# Side-chain changes in a nanobody against an excisionase-family protein

The target was an excisionase-family DNA binding domain-containing protein from Eubacteriales.

Target sequence: MEAMAMKAPEGVFRDYPDVVSVDELCRMLNISTATAYRLLKEQKIDSLRIGHVYKIPKLYVMKYLHLVS

Starting nanobody, numbered sequentially along its chain: EVQLVESGGGLVQPGGSLTLSCAASGFIRNINIEAWYRQAPGKKRELVAGILGNGNKFYMDSVKGRFTISRDNAKNSVYLQMNSLRAEDTAVYYCATGAVLGLEYRLVWGQGTLVTVSS

Co-folded model of the target and the binder:
Amino acid sequence: MEAMAMKAPEGVFRDYPDVVSVDELCRMLNISTATAYRLLKEQKIDSLRIGHVYKIPKLYVMKYLHLVS
Amino acid sequence: EVQLVESGGGLVQPGGSLTLSCAASGFIRNINIEAWYRQAPGKKRELVAGILGNGNKFYMDSVKGRFTISRDNAKNSVYLQMNSLRAEDTAVYYCATGAVLGLEYRLVWGQGTLVTVSS
């Protein structure tokens, strides 16, 4: 298995971009904004912070949900 | 606390069909995912199909077009319709419910139901 080829389920969250905002994360996980920021701040979901904005790769959301094998 | 019980497994010939059921008991809040996994002898447990909190369904490539996942909210149950079964579909099938609890993602598993596809 190639190091870059982490396998994600085809079609999971297909309506979402490859990198999501906090607002999109809330909709994906069905959680409040407060909970989303806590998850990101506590690094329960890996993300990039650029200034005051979180950028969350969709693949890391899937990893948090145990959808990536 | 939620408990999951799978049923519907059995022995079937290649090309056959089975319907698996996953009944949930207890109170479930903030469900994010309901999914089926399977584990063949000597292999890692793998994702098969699931339903997201918003109702969107997904399937792994190995089962897409052959398996259909559905939910019956009145019965608090999830089903996996398996058609055109192959020998490589032989596994113990587990249903799972995932929810964010506090800051933790918690995955609750059923006990599993065996599906054997053999001539």

Every structure and outcome here came from computing and comparing predicted complexes, and none was measured.

## Design 1: I33T+Y105W

The binder's I33, in CDR1, rested against target L67 and was changed to threonine. Its Y105, in CDR3, became tryptophan; the tyrosine had lain along target Y64, L65 and H66, hydrogen bonding to the L65 backbone and, through its own backbone, to Y64.

Predicted binding was weaker, so the starting nanobody remained the working design. The variant could not be placed reliably on the target, leaving the cause unclear.

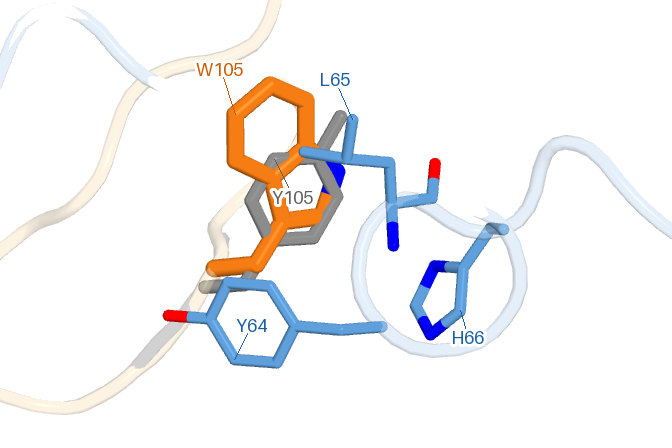
Y105W beside target Y64, L65 and H66, with the old side chain in gray, the new one in orange and target residues in blue. The close-ups each come from a single predicted structure, whose polar contacts are dashed; some don't hold up in repeat predictions, and the text doesn't count them.

## Design 2: L103Y+Y105W

Tryptophan again replaced the binder's Y105 beside target Y64, L65 and H66, now together with tyrosine at CDR3 position 103, where leucine had touched target R38, L39 and E42.

The calculation disfavored the pair, and it was dropped. No dependable binding geometry emerged. Both changes added bulk, so crowding was a possible cause.

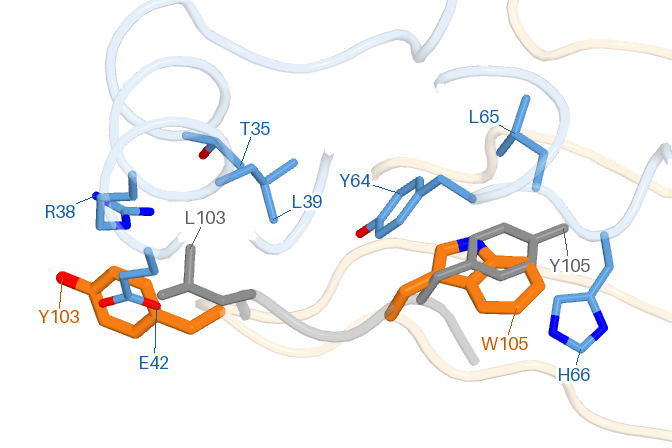
L103Y+Y105W with target R38, L39, E42, Y64, L65 and H66.

## Design 3: N32P+F58Y

Proline replaced N32 of CDR1, which had hydrogen bonded to the backbone of target L29. Tyrosine replaced F58 of CDR2, which had sat against target V12 and L67.

By the model, this design was less likely to bind, and it was set aside. Its position on the target was uncertain. Proline may have constrained the loop, or the added hydroxyl may have suited its nonpolar surroundings poorly.

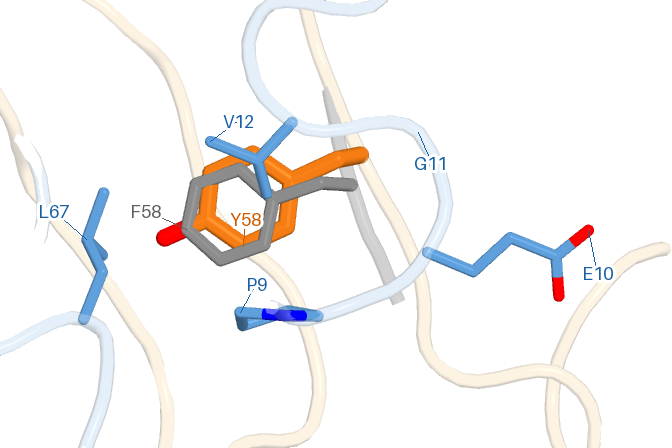
F58Y near target P9, V12 and L67.

## Design 4: Y105F+L107N

In CDR3, Y105 lost the hydroxyl that had bonded to the backbone of target L65, while L107, which had leaned on target H66, became asparagine.

The modelled interface improved, and this became the working design. F105 kept the ring contacts and the backbone bond to target Y64, suggesting that the hydroxyl was dispensable, and N107 hydrogen bonded to target H66. Elsewhere, binder F58 reached target P9, and the backbone of binder L103 bonded to target Y64. Neither change could be credited alone.

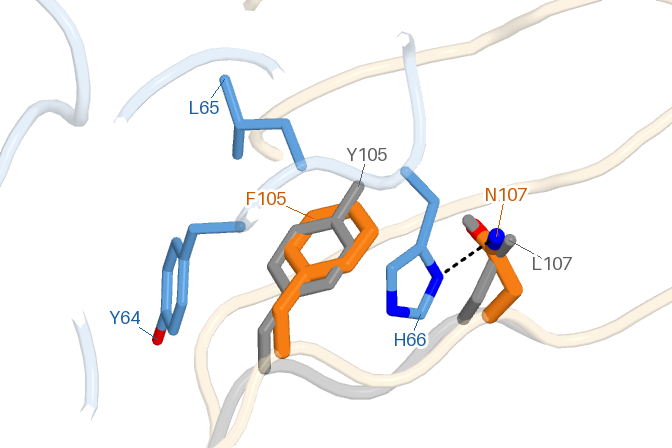
Y105F+L107N alongside target Y64, L65 and H66.

## Design 5: I33L+L103Y

The binder's I33, now touching target L65 and L67, became leucine. Tyrosine replaced its L103, which had nestled among target R38, L39, E42 and K44.

Predicted binding weakened, and neither change was kept. L33 held only target L67, while Y103 retained target R38 and K44 but lost L39, E42 and the backbone bond to Y64. Both replacements probably matched the surface less closely.

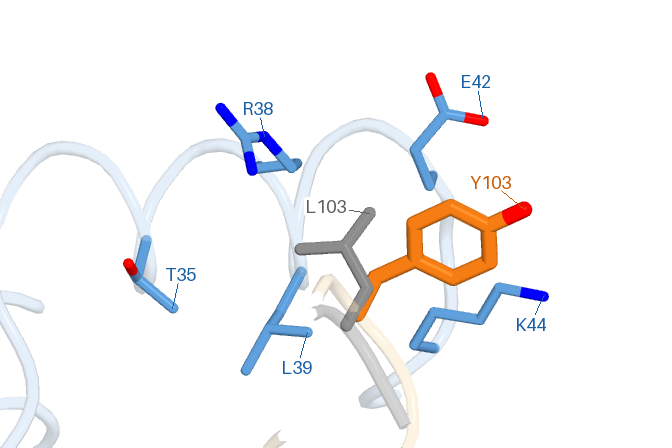
L103Y among target R38, L39, E42 and K44.

## Design 6: N30L+N107T

The binder's N30, in CDR1, had hydrogen bonded to the target's own N30 and was changed to leucine. Binder N107, bonded to target H66, became threonine.

This combination was disfavored by the calculation and discarded. T107 still bonded to target H66, whereas L30 found no lasting contact. The missing CDR1 hydrogen bond was a plausible cause, although the changes were not tested separately.

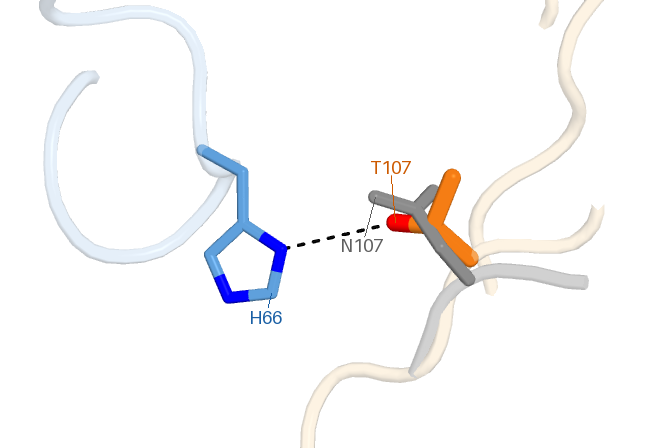
N107T next to target H66.

## Design 7: E104R

This change reversed the charge of E104 in CDR3, which had formed a salt bridge with target K44.

Predicted binding was essentially unchanged, and the working design kept its glutamate. R104 merely grazed target Y64. The salt bridge apparently contributed little, as often happens when water competes for charged groups.

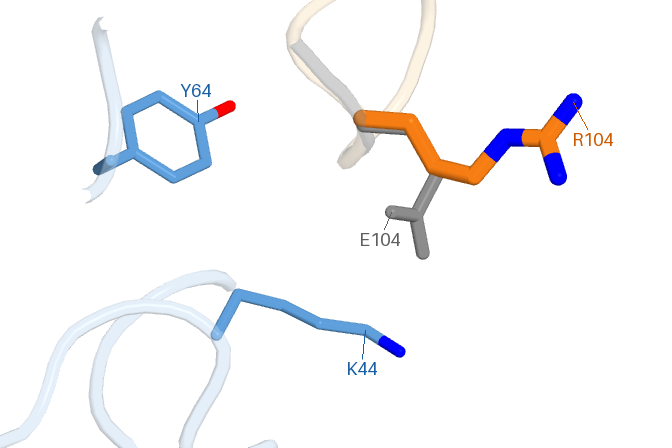
E104R with target K44 and Y64.

## Design 8: L103F

Phenylalanine took the place of the binder's L103 against target R38, L39, E42 and K44, with no accompanying change.

The modelled interface deteriorated sharply, so leucine stayed. The complex was too uncertain for its contacts to be read. Since both residues are hydrophobic, shape was the likelier problem: a broad, rigid ring may not fit where a compact, branched side chain did.

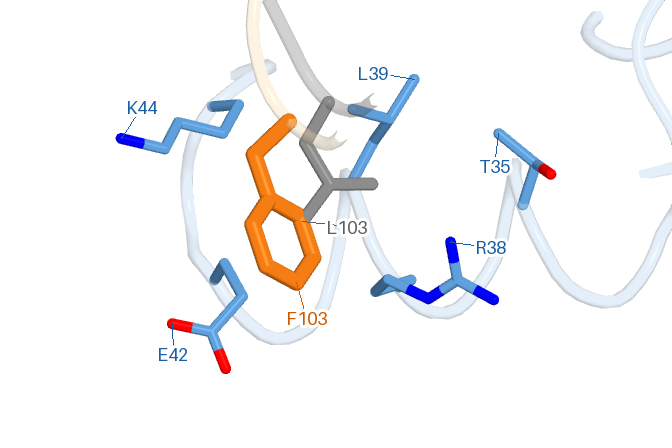
L103F facing target R38, L39, E42 and K44.

## Design 9: Y59Q+F105S

Y59 of CDR2, which only brushed target E10, became glutamine. Serine replaced the binder's F105, whose ring had spanned target Y64, L65 and H66.

The model made this design less likely to bind, and it was not carried forward. Q59 remained marginal. S105 made backbone bonds to target Y64 and H66 but packed against Y64 alone, and binder I33 and F58 also lost contacts. Serine was probably too small and polar to cover the patch.

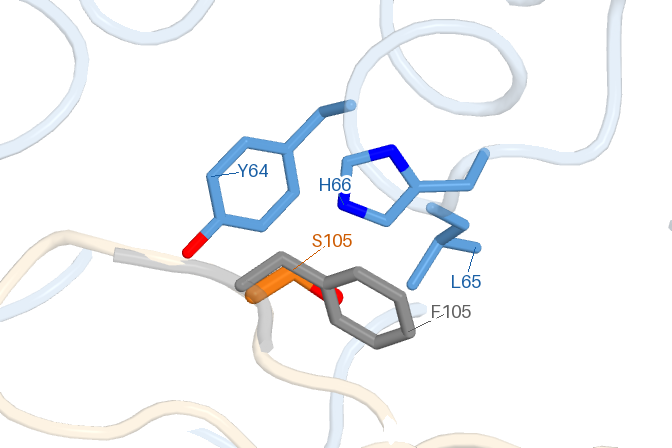
F105S beside target Y64, L65 and H66.

## Design 10: N32A

The binder's N32 was trimmed to alanine, removing the amide that had hydrogen bonded to the backbone of target L29.

Predicted binding was much stronger, and N32A entered the working design. A32 sat against target L29, and the backbone of binder I31 gained a hydrogen bond to target N30. The small methyl group may have let CDR1 settle closer without burying a polar amide. That apparently outweighed contacts lost by binder I33, F58 and N107, with target L65, L67 and H66 respectively.

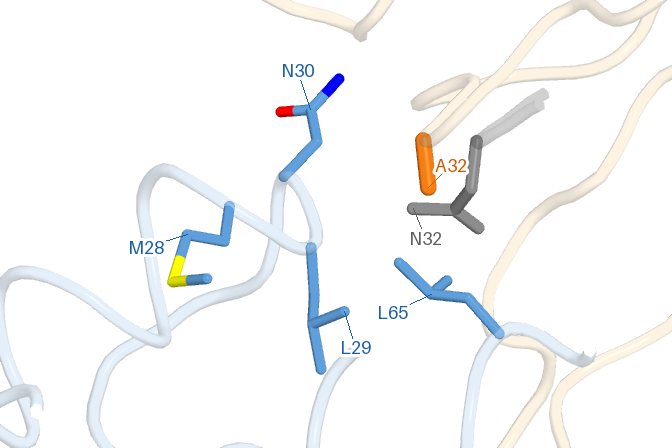
N32A near target M28, L29, N30 and L65.

## Design 11: N54S+G102S

Serine replaced two peripheral binder residues: N54 in CDR2, which skimmed target Y16, and G102 in CDR3, which skimmed target T35.

The calculation showed no clear preference, and the working design stood. Neither serine engaged the target consistently, suggesting that these positions bore little load. Framework residues Y37 and L47 lost their contacts with target H66 and L67 without evident cost.

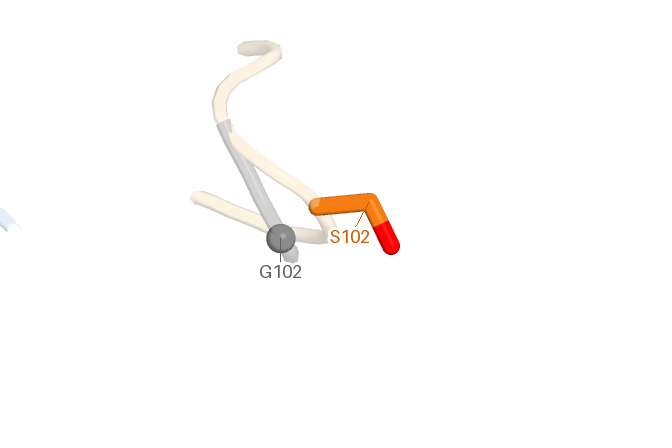
G102S, with no target residue near enough to be drawn.

## Design 12: I33L+L103G

Leucine again replaced the binder's I33 beside target L67. Glycine removed the binder's L103 side chain from among target R38, L39, E42 and K44.

The modelled interface deteriorated, and both changes were dropped. L33 still touched target L67, but G103 kept only its backbone bond to target Y64. Binder N54 gained a bond to target Y16, while binder Y37 lost one to H66. The space left by the missing leucine seemed the likeliest cause.

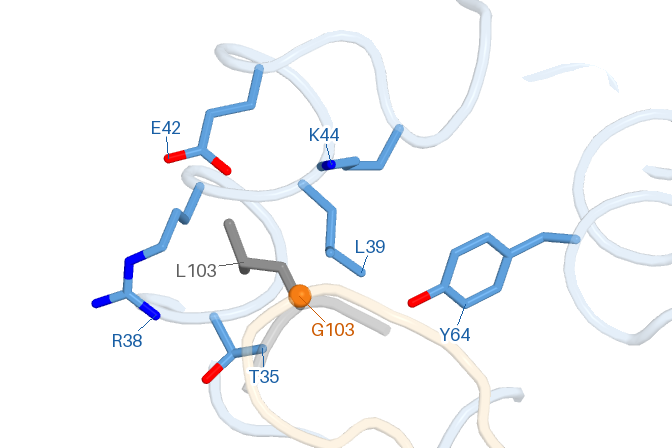
L103G with target R38, L39, E42, K44 and Y64.

## Design 13: G53S+N107Y

G53 of CDR2, which had no persistent target contact, became serine. The binder's N107, by now only just reaching target H66, became tyrosine.

The pair was favored by the calculation and joined the working design. S53 hydrogen bonded to the backbone of target R27. Y107 lay against target L65 and H66 and bonded to the L65 backbone. Binder N56 also met target R14, while binder Y37 and F105 let go of H66. Both new hydroxyls seemed well placed to reach exposed backbone groups, though their separate contributions were unknown.

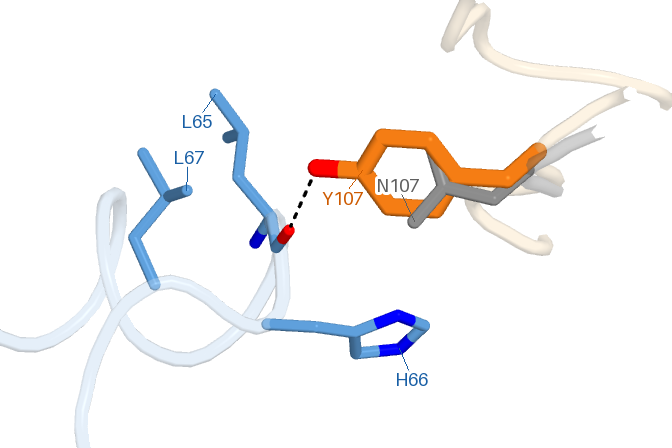
N107Y alongside target L65, H66 and L67.

## Design 14: S53F+F58H

In CDR2, phenylalanine replaced S53, which had bonded to the backbone of target R27, and histidine replaced F58, which had covered target P9 and V12.

Predicted binding was far weaker, and the working design was retained. F53 touched target N30 but lacked the hydrogen bond, and H58 kept only V12. Binder L52 lost target V12, and binder N56 and K57 lost R14. Despite some new contacts elsewhere, added bulk at 53, polarity at 58 or both may have displaced CDR2.

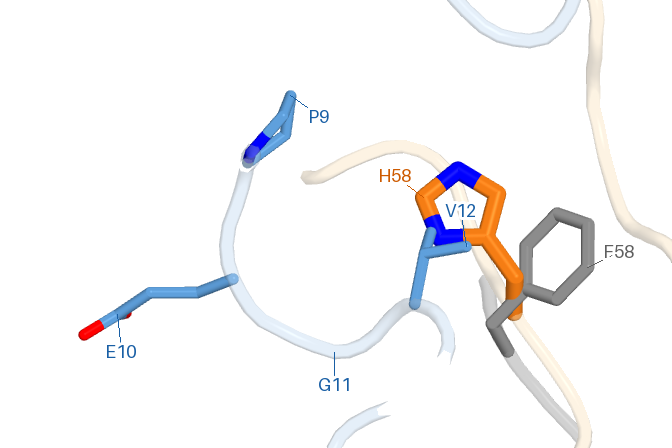
F58H by target P9, E10, G11 and V12.

## Design 15: K57T+F105L

K57 of CDR2, whose backbone bonded to target R14, became threonine. The binder's F105, resting on target Y64 and L65, became leucine.

Binding was less likely by the model, so neither change was adopted. T57 preserved the backbone bond, and L105 kept the old contacts and added target H66. Binder V100 lost target L29, but binder S53 and F58 gained partners. The contacts did not readily explain this result.

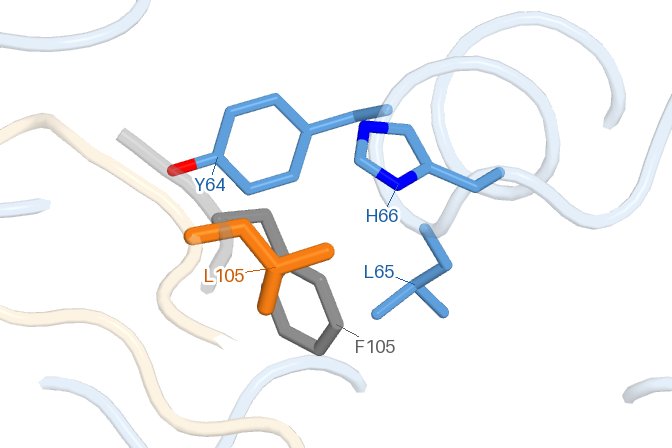
F105L against target Y64, L65 and H66.

## Design 16: L103G

Glycine replaced the binder's L103, this time on its own. The leucine had contacted target R38, L39, E42 and K44, with its backbone bonded to Y64.

The calculation strongly disfavored the change, and leucine was kept. G103 made only glancing contact with target L39, K44 and Y64, and gains elsewhere did not compensate. Together with L103F, this suggested a site that needed filling by a side chain of about leucine's size and shape.

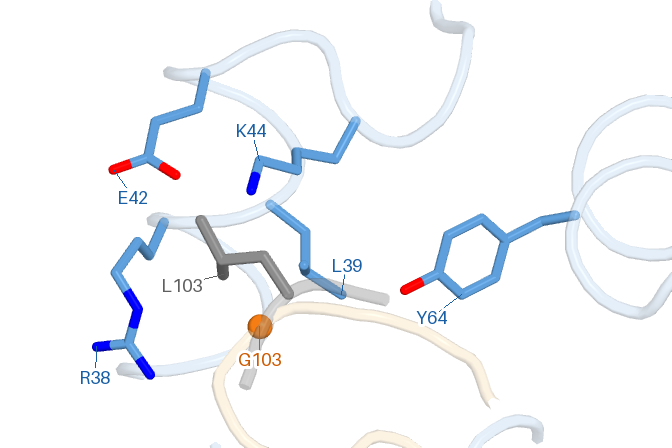
L103G near target R38, L39, E42, K44 and Y64.

## What the predictions favor for this target

The best overall was design 13, carrying N32A+G53S+Y105F+L107Y relative to the starting nanobody. Its predicted binding was far stronger than at the start, and its interface was modelled with confidence.

Final sequence: EVQLVESGGGLVQPGGSLTLSCAASGFIRNIAIEAWYRQAPGKKRELVAGILSNGNKFYMDSVKGRFTISRDNAKNSVYLQMNSLRAEDTAVYYCATGAVLGLEFRYVWGQGTLVTVSS

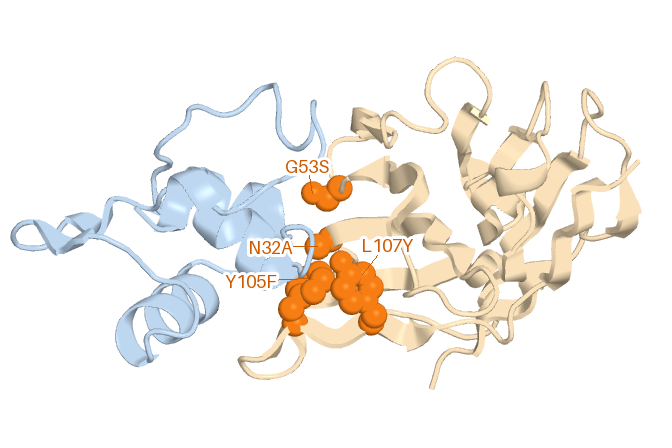
The whole final complex, with the target in pale blue, the binder in pale orange and side chains that differ from the start as orange spheres.

In CDR3, the predictions favored leucine at 103 against target R38, L39, E42 and K44. Along target Y64, L65 and H66, they favored phenylalanine at 105 and tyrosine at 107, although each arrived with another change. The salt bridge from binder E104 appeared optional.

In CDR1, the clearest preference was for a small, nonpolar alanine at 32 against target L29, with isoleucine retained at 33 on target L67. In CDR2, the favored design placed serine at 53 to bond with the backbone of target R27 and kept phenylalanine at 58 over target P9 and V12.

The predictions argued most directly against phenylalanine or glycine at binder position 103. Paired changes gave less certain grounds for avoiding tyrosine there, tryptophan, serine or leucine at 105, proline at 32, a bulky residue at 53 and more polar rings at 58. Overall, they favored nonpolar side chains closely sized to each patch, supported by hydrogen bonds to the target's backbone.